User: The target is BAG family molecular chaperone regulator 1-like, from Euarchontoglires, possibly a single domain: IGEKSNPEEEVELKKLKNLEKSVEKIADHLKELKKELTGIQQGFLYKELQAEALCKLDRKVKATIEQCMKILEEIDTMILPENFKDNRLKRKGLVKKVQAFSAECDTVEENICQETEWLQSTKLALAE

The starting design is a 63-residue minibinder: SEEARELLEEARELAEQSPEAAEQFREAVERLAENAGRRSSEDILDFLQRLVKRLKHSVRYSQ

Co-folded model of the target and the binder:
Amino acid sequence: IGEKSNPEEEVELKKLKNLEKSVEKIADHLKELKKELTGIQQGFLYKELQAEALCKLDRKVKATIEQCMKILEEIDTMILPENFKDNRLKRKGLVKKVQAFSAECDTVEENICQETEWLQSTKLALAE
Amino acid sequence: SEEARELLEEARELAEQSPEAAEQFREAVERLAENAGRRSSEDILDFLQRLVKRLKHSVRYSQ
């Protein structure tokens, strides 16, 4: 004779666990985007190839930001009664994690802008 | 622009509703001040729209 979990609470927990997996995929993707930026910064690419690589990377970062926003939208559809305390705590943690990844994406995009500006500045200086 | 001003005002109002939102708003303003010259008007609007969304979530789920 043991306590059984609330079926409704279990359904919502499964949704949160699936969202958590999506958040972990975003974390992995962001790690790869940071590596890609470092490679562009340290590479021996021709200027034209470097500009193209930065543009493609910016598109990937913007897509990652949209994935973060979609997860938050899915969280907004969830109805968690006050007595689902563990689920509500898990939801709060996921929201904070996704917001942190979104802020990291902002930083990567700021670095891309700086690199692009530097590249454009070098191009103008060489035009004689 | 009028749209950017309206978004920033909305963000400021949200920041008054929780300490977490206030911190995020302060960080966002610093980012804007540091990077505004490098960003297009479209990028600034996109950034402000995302900021408002983040602040709404901070207020909604802070409890």
């Amino acid at each position: 004779i043991g306590e059984k979990s609330n079926p409704e609470e279990e359904v919502e927990l499964k949704k949160l666990k699936n969202l958590e997996k999506s958040v972990e995929k975003i974390a992995d993707h962001l790690k790869e985007l940071k590596k890609e930026l470092t490679g562009i910064q340290q590479g021996f690419l021709y200027k034209e190839l470097q500009a193209e690589a930065l543009c493609k990377l910016d598109r990937k970062v913007k897509a990652t930001i949209e994935q973060c926003m979609k997860i938050l939208e899915e969280i907004d559809t969830m109805i968690l009664p006050e007595n689902f305390k563990d689920n509500r705590l898990k939801r709060k943690g996921l929201v904070k994690k996704v917001q942190a990844f979104s802020a990291e994406c902002d930083t990567v995009e700021e670095n891309i802008c700086q690199e692009t500006e530097w590249l454009q500045s070098t191009k103008l200086a060489l035009a004689e | 622009s009028e749209e950017a001003r309206e978004l920033l005002e909305e963000a400021r109002e949200l920041a008054e509703q929780s300490p977490e939102a206030a911190e995020q708003f302060r960080e966002a303003v610093e980012r804007l001040a540091e990077n505004a010259g490098r960003r297009s008007s479209e990028d600034i609007l996109d950034f402000l729209q995302r900021l408002v969304k983040r602040l709404k979530h901070s207020v909604r789920y802070s409890q």

Where does it sit?

Model: Its second and third helices and adjoining loops lie against a mostly helical site. This includes hydrophobic target residues such as M69, L72 and V95, and acidic ones such as D76, D106 and E110. Every structure here, and every gain, loss or tie, is a computational estimate rather than a measurement. Each variant is built on and compared with the reference, the best design so far.

User: Binder D43, in helix 3, only grazes target K62. Does binding go down after D43R?

Model: No, predicted binding stays level, so the starting design remains the reference. R43 packs against target C113, but binder R38 loses its salt bridge to target E117, which may offset the gain.

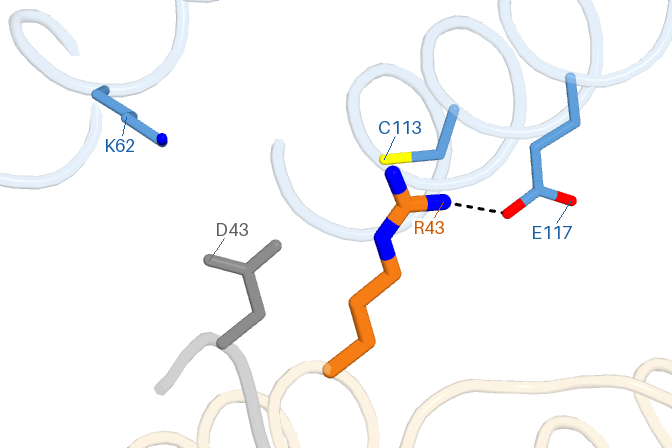
D43R near target K62, C113 and E117, with the old side chain gray, the new one orange and target residues blue. Only one of the repeated predictions is pictured each time, with dashes for its possible hydrogen bonds; the text follows the consensus of the predictions, so the two can differ.

User: Is Q24L/D43R/R60K a downgrade? Besides D43, it replaces Q24 in helix 2, which brushes target Q99, and R60 in helix 3, which pairs with target D76.

Model: No, it is a predicted upgrade and becomes the reference. L24 packs on target Q99, K60 keeps the D76 salt bridge, and R43 now pairs with target D58 and E109, despite the like charge of K62 nearby. Since D43R alone is neutral, the gain seems to need one or both other substitutions.

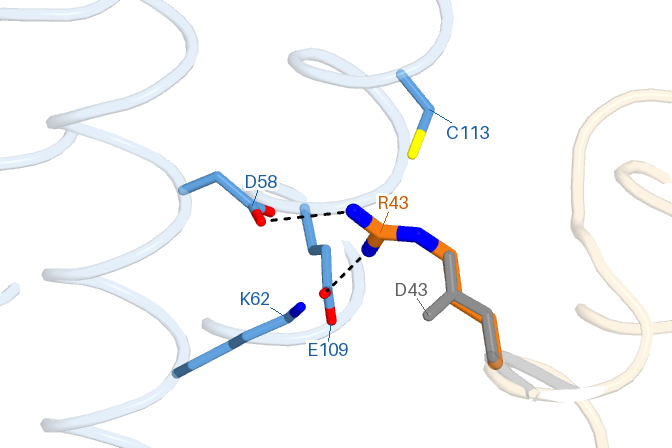
D43R with target D58, K62, E109 and C113.

User: Binder Y61, in helix 3, packs on target I75, R91 and V95 and hydrogen-bonds to D76 and the I75 backbone. Which way does Y61F shift affinity?

Model: Downward, by prediction, and the variant cannot be placed reliably on the target. Phenylalanine keeps the ring but lacks the hydroxyl, which suggests those hydrogen bonds matter.

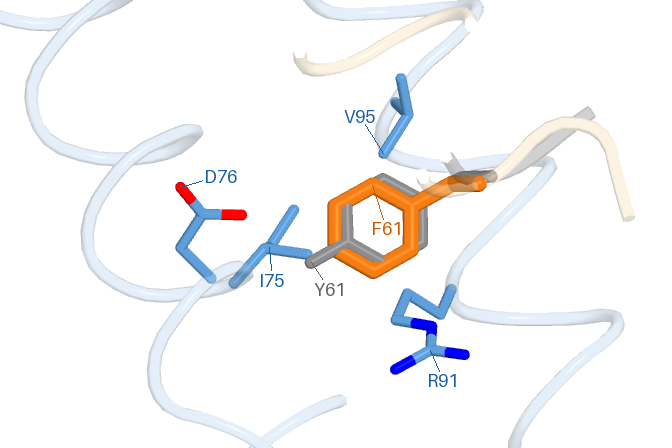
Y61F with target I75, D76, R91 and V95.

User: Binder R39, in the loop between helices 2 and 3, packs and forms a salt bridge with target E110. Is R39L worse than the reference?

Model: Yes, it is predicted to be far worse, and its position on the target is uncertain. Leucine cannot pair with a carboxylate, probably a drawback on this acidic surface.

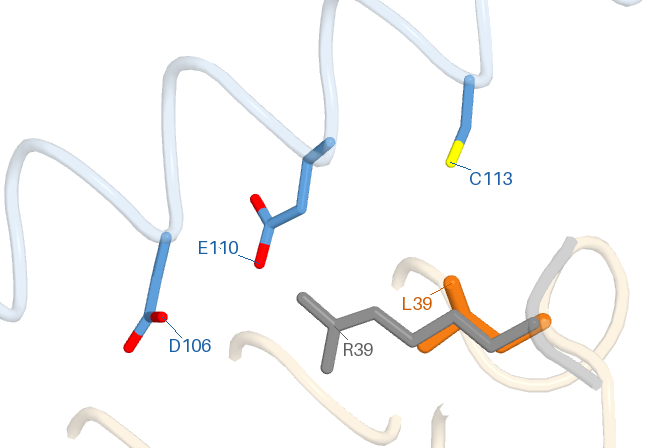
R39L with target D106, E110 and C113.

User: Binder R38, in that loop, rests on target Q114 and E117, and K53, in helix 3, on M69. Does binding fall with R38G/K53R/Y61R, which also replaces the tyrosine?

Model: Yes, predicted binding falls sharply, and no dependable pose emerges. Losing Y61 is a plausible cause, though the three effects cannot be separated.

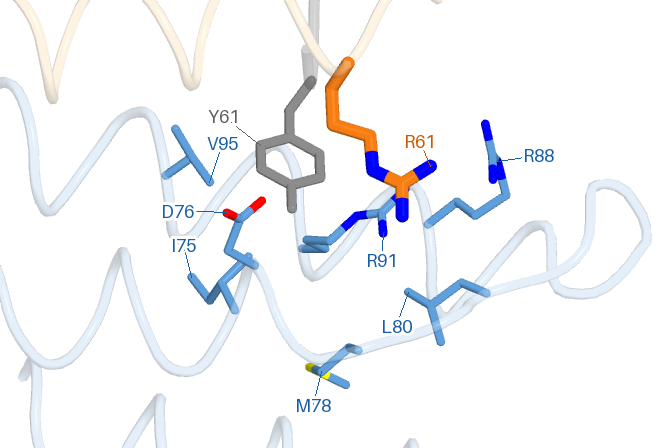
Y61R, laid onto the earlier design's pose, near target I75, D76, R91 and V95.

User: Binder R50, in helix 3, lies across target I65 and M69 and pairs with D106. Should R50K count as a downgrade?

Model: Yes, a predicted downgrade, with no trustworthy placement. The charge is preserved, so arginine's reach and broad, flat tip may be what lets it serve both the hydrophobic patch and the acid.

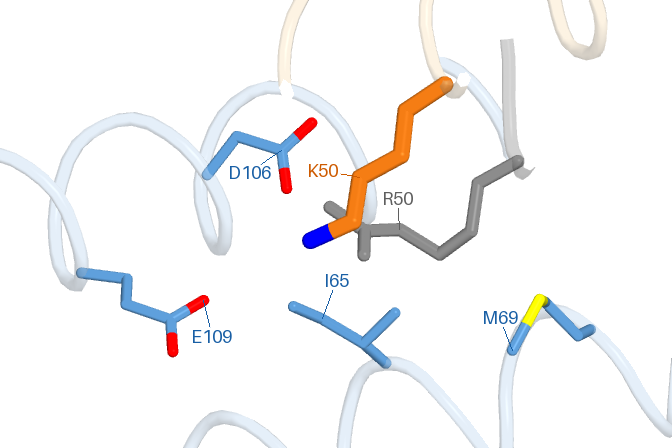
R50K with target I65, M69, D106 and E109.

User: Binder L24 packs on target Q99. Where does L24H move affinity?

Model: Affinity is expected to drop. H24 hardly reaches Q99, and binder R31 loses contacts with target A103 and D106. The polar ring may fit less well and disturb how helix 2 sits.

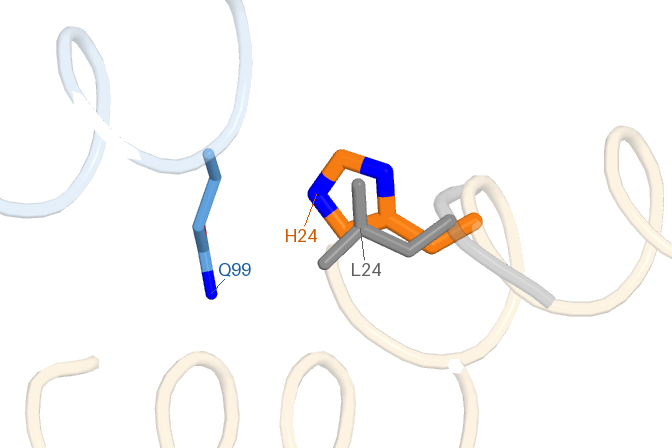
L24H with target Q99.

User: Is Y61K worse, with lysine replacing the tyrosine that contacts target I75, D76, R91 and V95?

Model: Yes, far worse in the prediction, with no reliable pose. Lysine could in principle pair with D76, but it lacks the ring and brings positive charge toward R91. That may explain a larger loss than with phenylalanine.

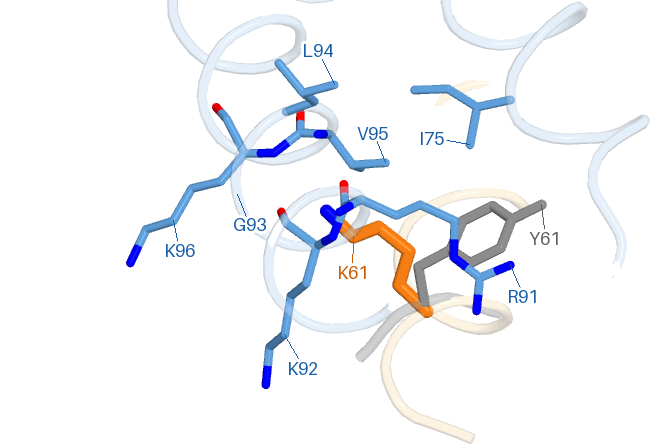
Y61K, laid onto the earlier design's pose, near target I75, R91, K92 and V95.

User: R38I/R50K/Y61D changes the residues on target Q114 and E117, on I65, M69 and D106, and around I75 and V95. Does binding go down?

Model: Yes, computed binding drops steeply, and the pose is unresolved. R50K is already unfavorable alone, and aspartate would remove the ring while putting an acid near target D76. R38I cannot be judged separately.

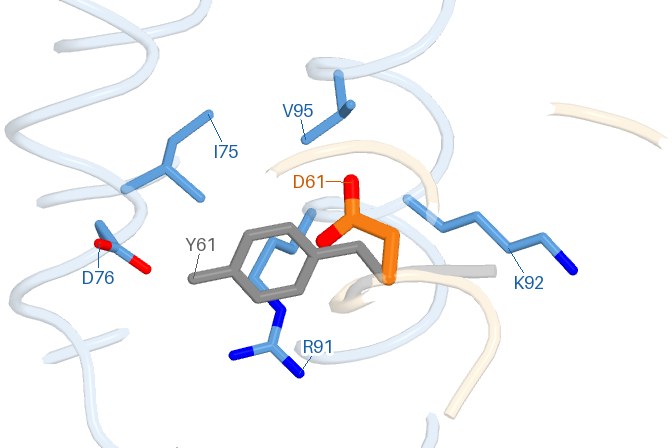
Y61D, laid onto the earlier design's pose, with target I75, D76, R91, K92 and V95.

User: Binder H57, in helix 3, packs on target L72 and D76 and hydrogen-bonds to the L72 backbone. L24 touches target Q99, and R39 pairs with E110. Is L24T/R39N/H57N a step back?

Model: Yes, it is predicted to be. T24 and N39 make no lasting contact, and N57 retains only packing on L72. The smaller side chains probably cover too little of the target, though their shares of the loss are unknown.

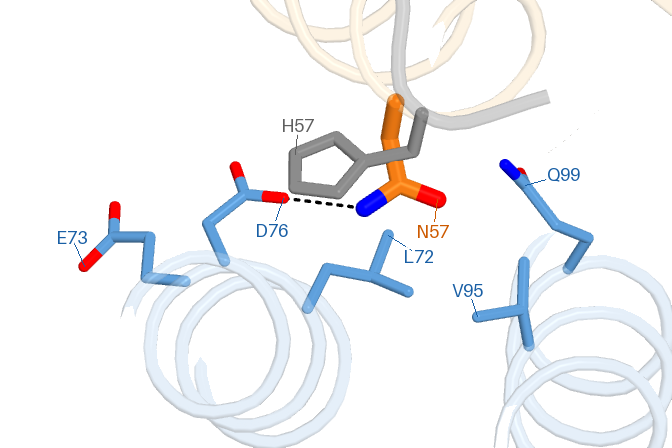
H57N with target L72, E73, D76, V95 and Q99.

User: Binder S62, in the C-terminal tail, makes a backbone hydrogen bond to target K92. Which direction does S62V take affinity?

Model: Strongly upward, by prediction, making this the reference. V62 packs on target V95 and K96. Covering valine and the lysine's hydrocarbon stem likely outweighs the lost hydrogen bonds to K92 and from binder Y61 to target I75.

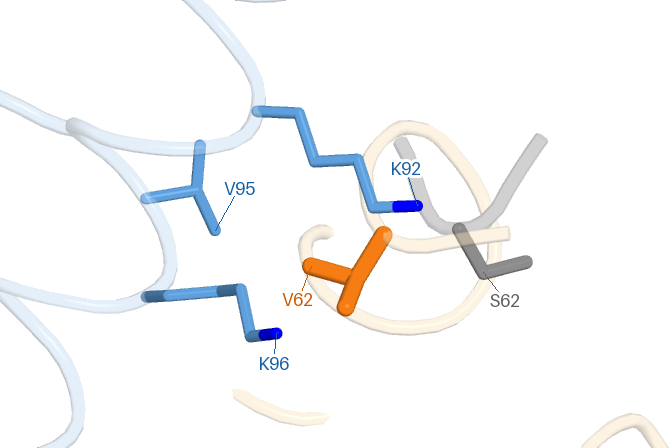
S62V with target K92, V95 and K96.

User: Binder R38 still rests on target Q114 and E117. Is R38V worse?

Model: No, it is predicted to be better and is carried forward. V38 packs on target E110 and Q114. Binder N35 gains a hydrogen bond to Q114, and R39 adds bonds to target E109 and the D106 backbone. The compact side chain may let the loop settle closer.

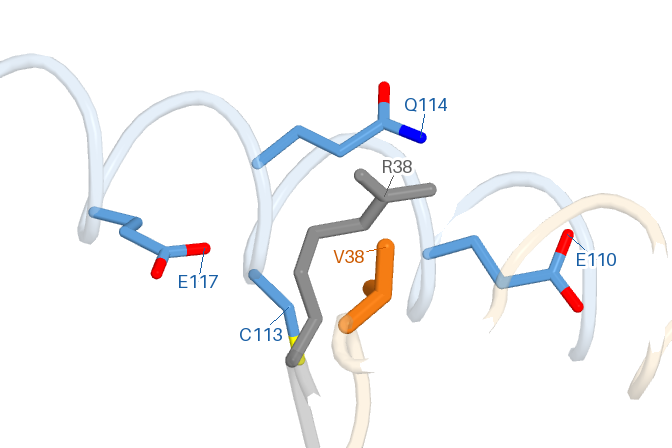
R38V with target E110, C113, Q114 and E117.

User: Binder E20, in helix 2, pairs with target K96 in the starting design but has no stable contact now. Does E20D lower binding?

Model: Yes, predicted binding falls a long way. D20 only skims K96, and binder R39 loses its new bonds. The contacts do not explain so large a loss, although aspartate's poorer helix propensity could contribute.

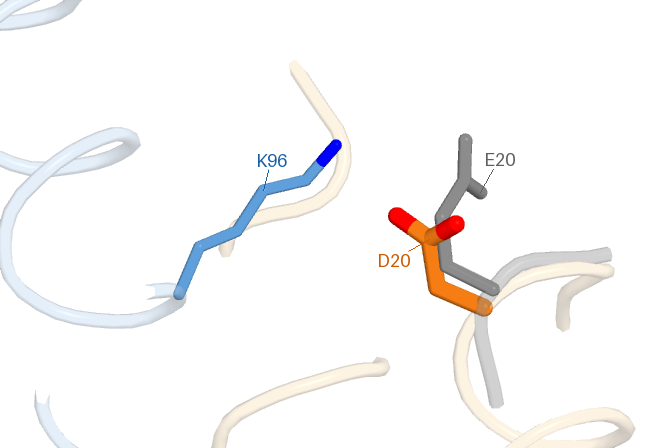
E20D with target K96.

User: Binder A22, also in helix 2, has no regular contact with the target. Is A22R a downgrade?

Model: No, it is modelled as a lateral move and is not kept. R22 makes no lasting contact either, so its charge presumably has nothing to act on.

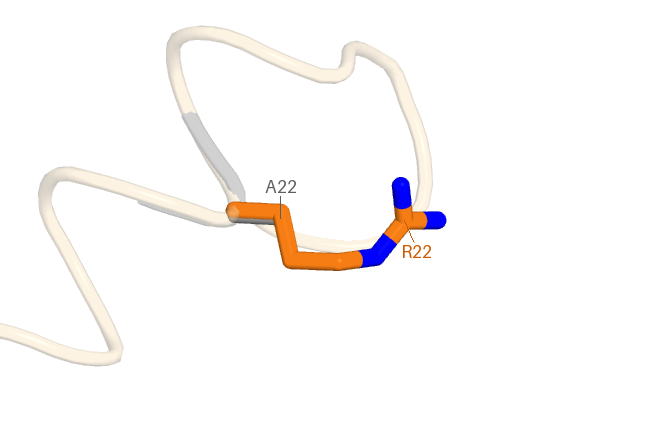
A22R, with no target residue close enough to be drawn.

User: Binder R43 pairs with target D58 and E109. R54, in helix 3, packs on target M69, Q99 and S102, hydrogen-bonds to Q99 and pairs with D106. H57 packs and bonds at target L72 and D76. How does R43K/R54N/H57L shift affinity?

Model: In neither direction, by prediction, so the reference stands. K43 loses both salt bridges and remains near target K62. N54 keeps packing and a backbone hydrogen bond at Q99, while L57 packs on L72 and D76. Gains and losses may be cancelling.

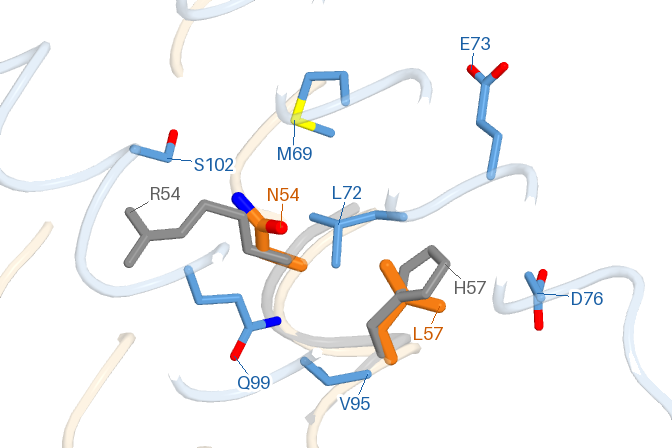
R54N and H57L near target M69, L72, D76, Q99 and S102.

User: Binder R39 now pairs with target E109 and E110 and bonds to the D106 backbone. Is R39L worse in this setting?

Model: Yes, the prediction is worse. L39 finds target C113 but gives up all those polar contacts. Both tests of this substitution suggest that the position needs a positive charge.

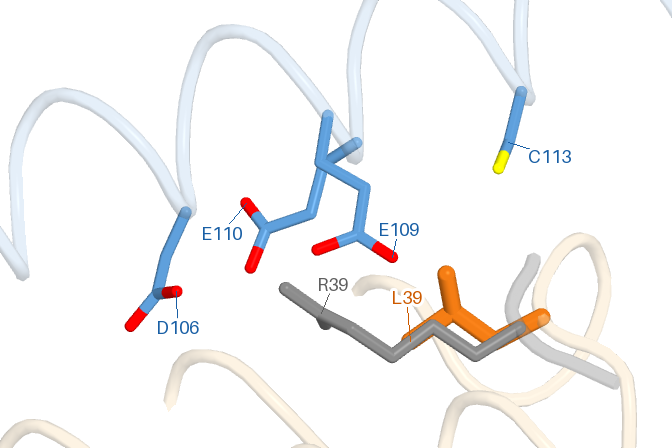
R39L with target D106, E109, E110 and C113.

User: Binder K53 currently pairs with target E73, R54 centers on Q99 and D106, and H57 sits on L72 and D76. Does binding decline with K53I/R54N/H57L?

Model: No, predicted binding rises, and this becomes the reference. I53 packs on target M69, L57 on L72 and D76, and N54 hydrogen-bonds to Q99. Nonpolar side chains plausibly suit this methionine and leucine patch. Compared with the neutral R43K/R54N/H57L, the advantage could come from adding I53, keeping R43, or both.

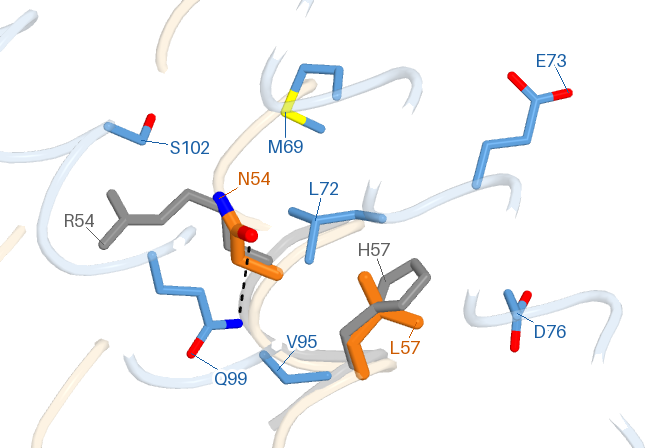
R54N and H57L near target M69, L72, E73, D76 and Q99.

User: In helix 2, binder R31 bonds to target A103, T107 and E110, and N35 to E110 and Q114. F47, in helix 3, packs on target D106. Is R31Q/N35Q/F47M a downgrade?

Model: Yes, a large predicted one. Q31 keeps only the T107 hydrogen bond, Q35 merely packs on E110, and M47 still touches D106. The thinner polar network around E110 is a likely cause, but no substitution is isolated.

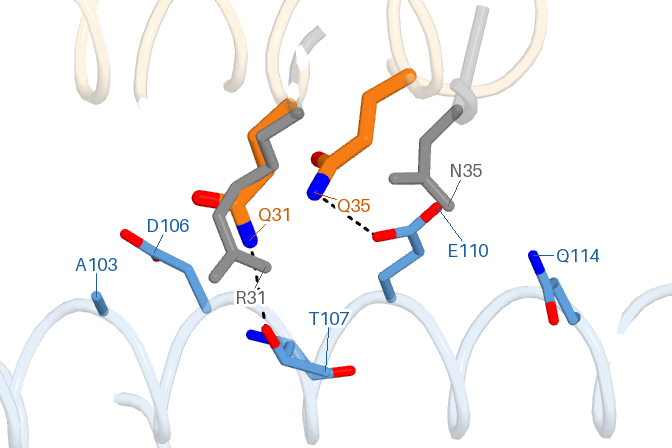
R31Q and N35Q with target A103, D106, T107, E110 and Q114.

User: Binder R43 pairs with target D58 and E109, R50 spans I65, M69 and D106, and L57 packs on L72 and D76. Which way does R43I/R50M/L57V move affinity?

Model: Steeply downward, by prediction. I43 has no lasting contact, M50 keeps the packing but loses the D106 salt bridge, and V57 touches target L72 and V95. Removing two positive charges from an acidic face probably hurts, though L57V may contribute.

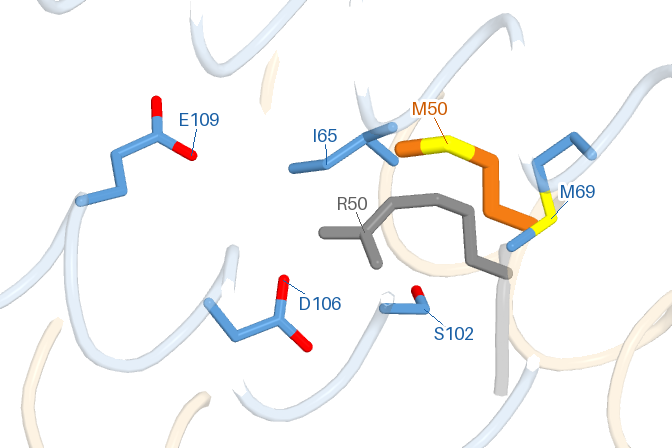
R50M with target I65, M69, S102, D106 and E109.

User: Which design is best overall?

Model: The one carrying Q24L/R38V/D43R/K53I/R54N/H57L/R60K/S62V, predicted to bind far better than the start, with a confidently modelled interface: SEEARELLEEARELAEQSPEAAELFREAVERLAENAGVRSSERILDFLQRLVINLKLSVKYVQ

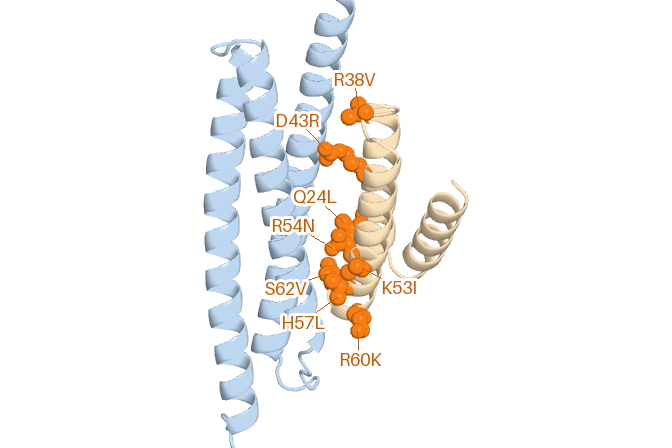
The final complex, with the target pale blue, the binder pale orange and side chains that differ from the start as orange spheres.

User: What does this target want from a binder?

Model: The predictions favor positive charge against the acidic patch of target D58, D106, E109 and E110. Binder R39 and R50 have the clearest support, while evidence for R31, R43 and the hydrogen-bonding N35 comes mainly from combined substitutions.

They also favor tyrosine at binder 61, with both ring and hydroxyl, and valine at 62 against target V95 and K96 and at 38 against E110 and Q114. Binder I53 and L57 appear to suit target M69 and L72, and N54 suits Q99, though these are supported only as a group.

The predictions argue against replacing Y61, removing the arginines that face acids, or assuming that a conservative swap is safe, as R50K and E20D show. They prefer leucine to histidine at binder 24, and show no benefit from adding charge at 22, away from the target.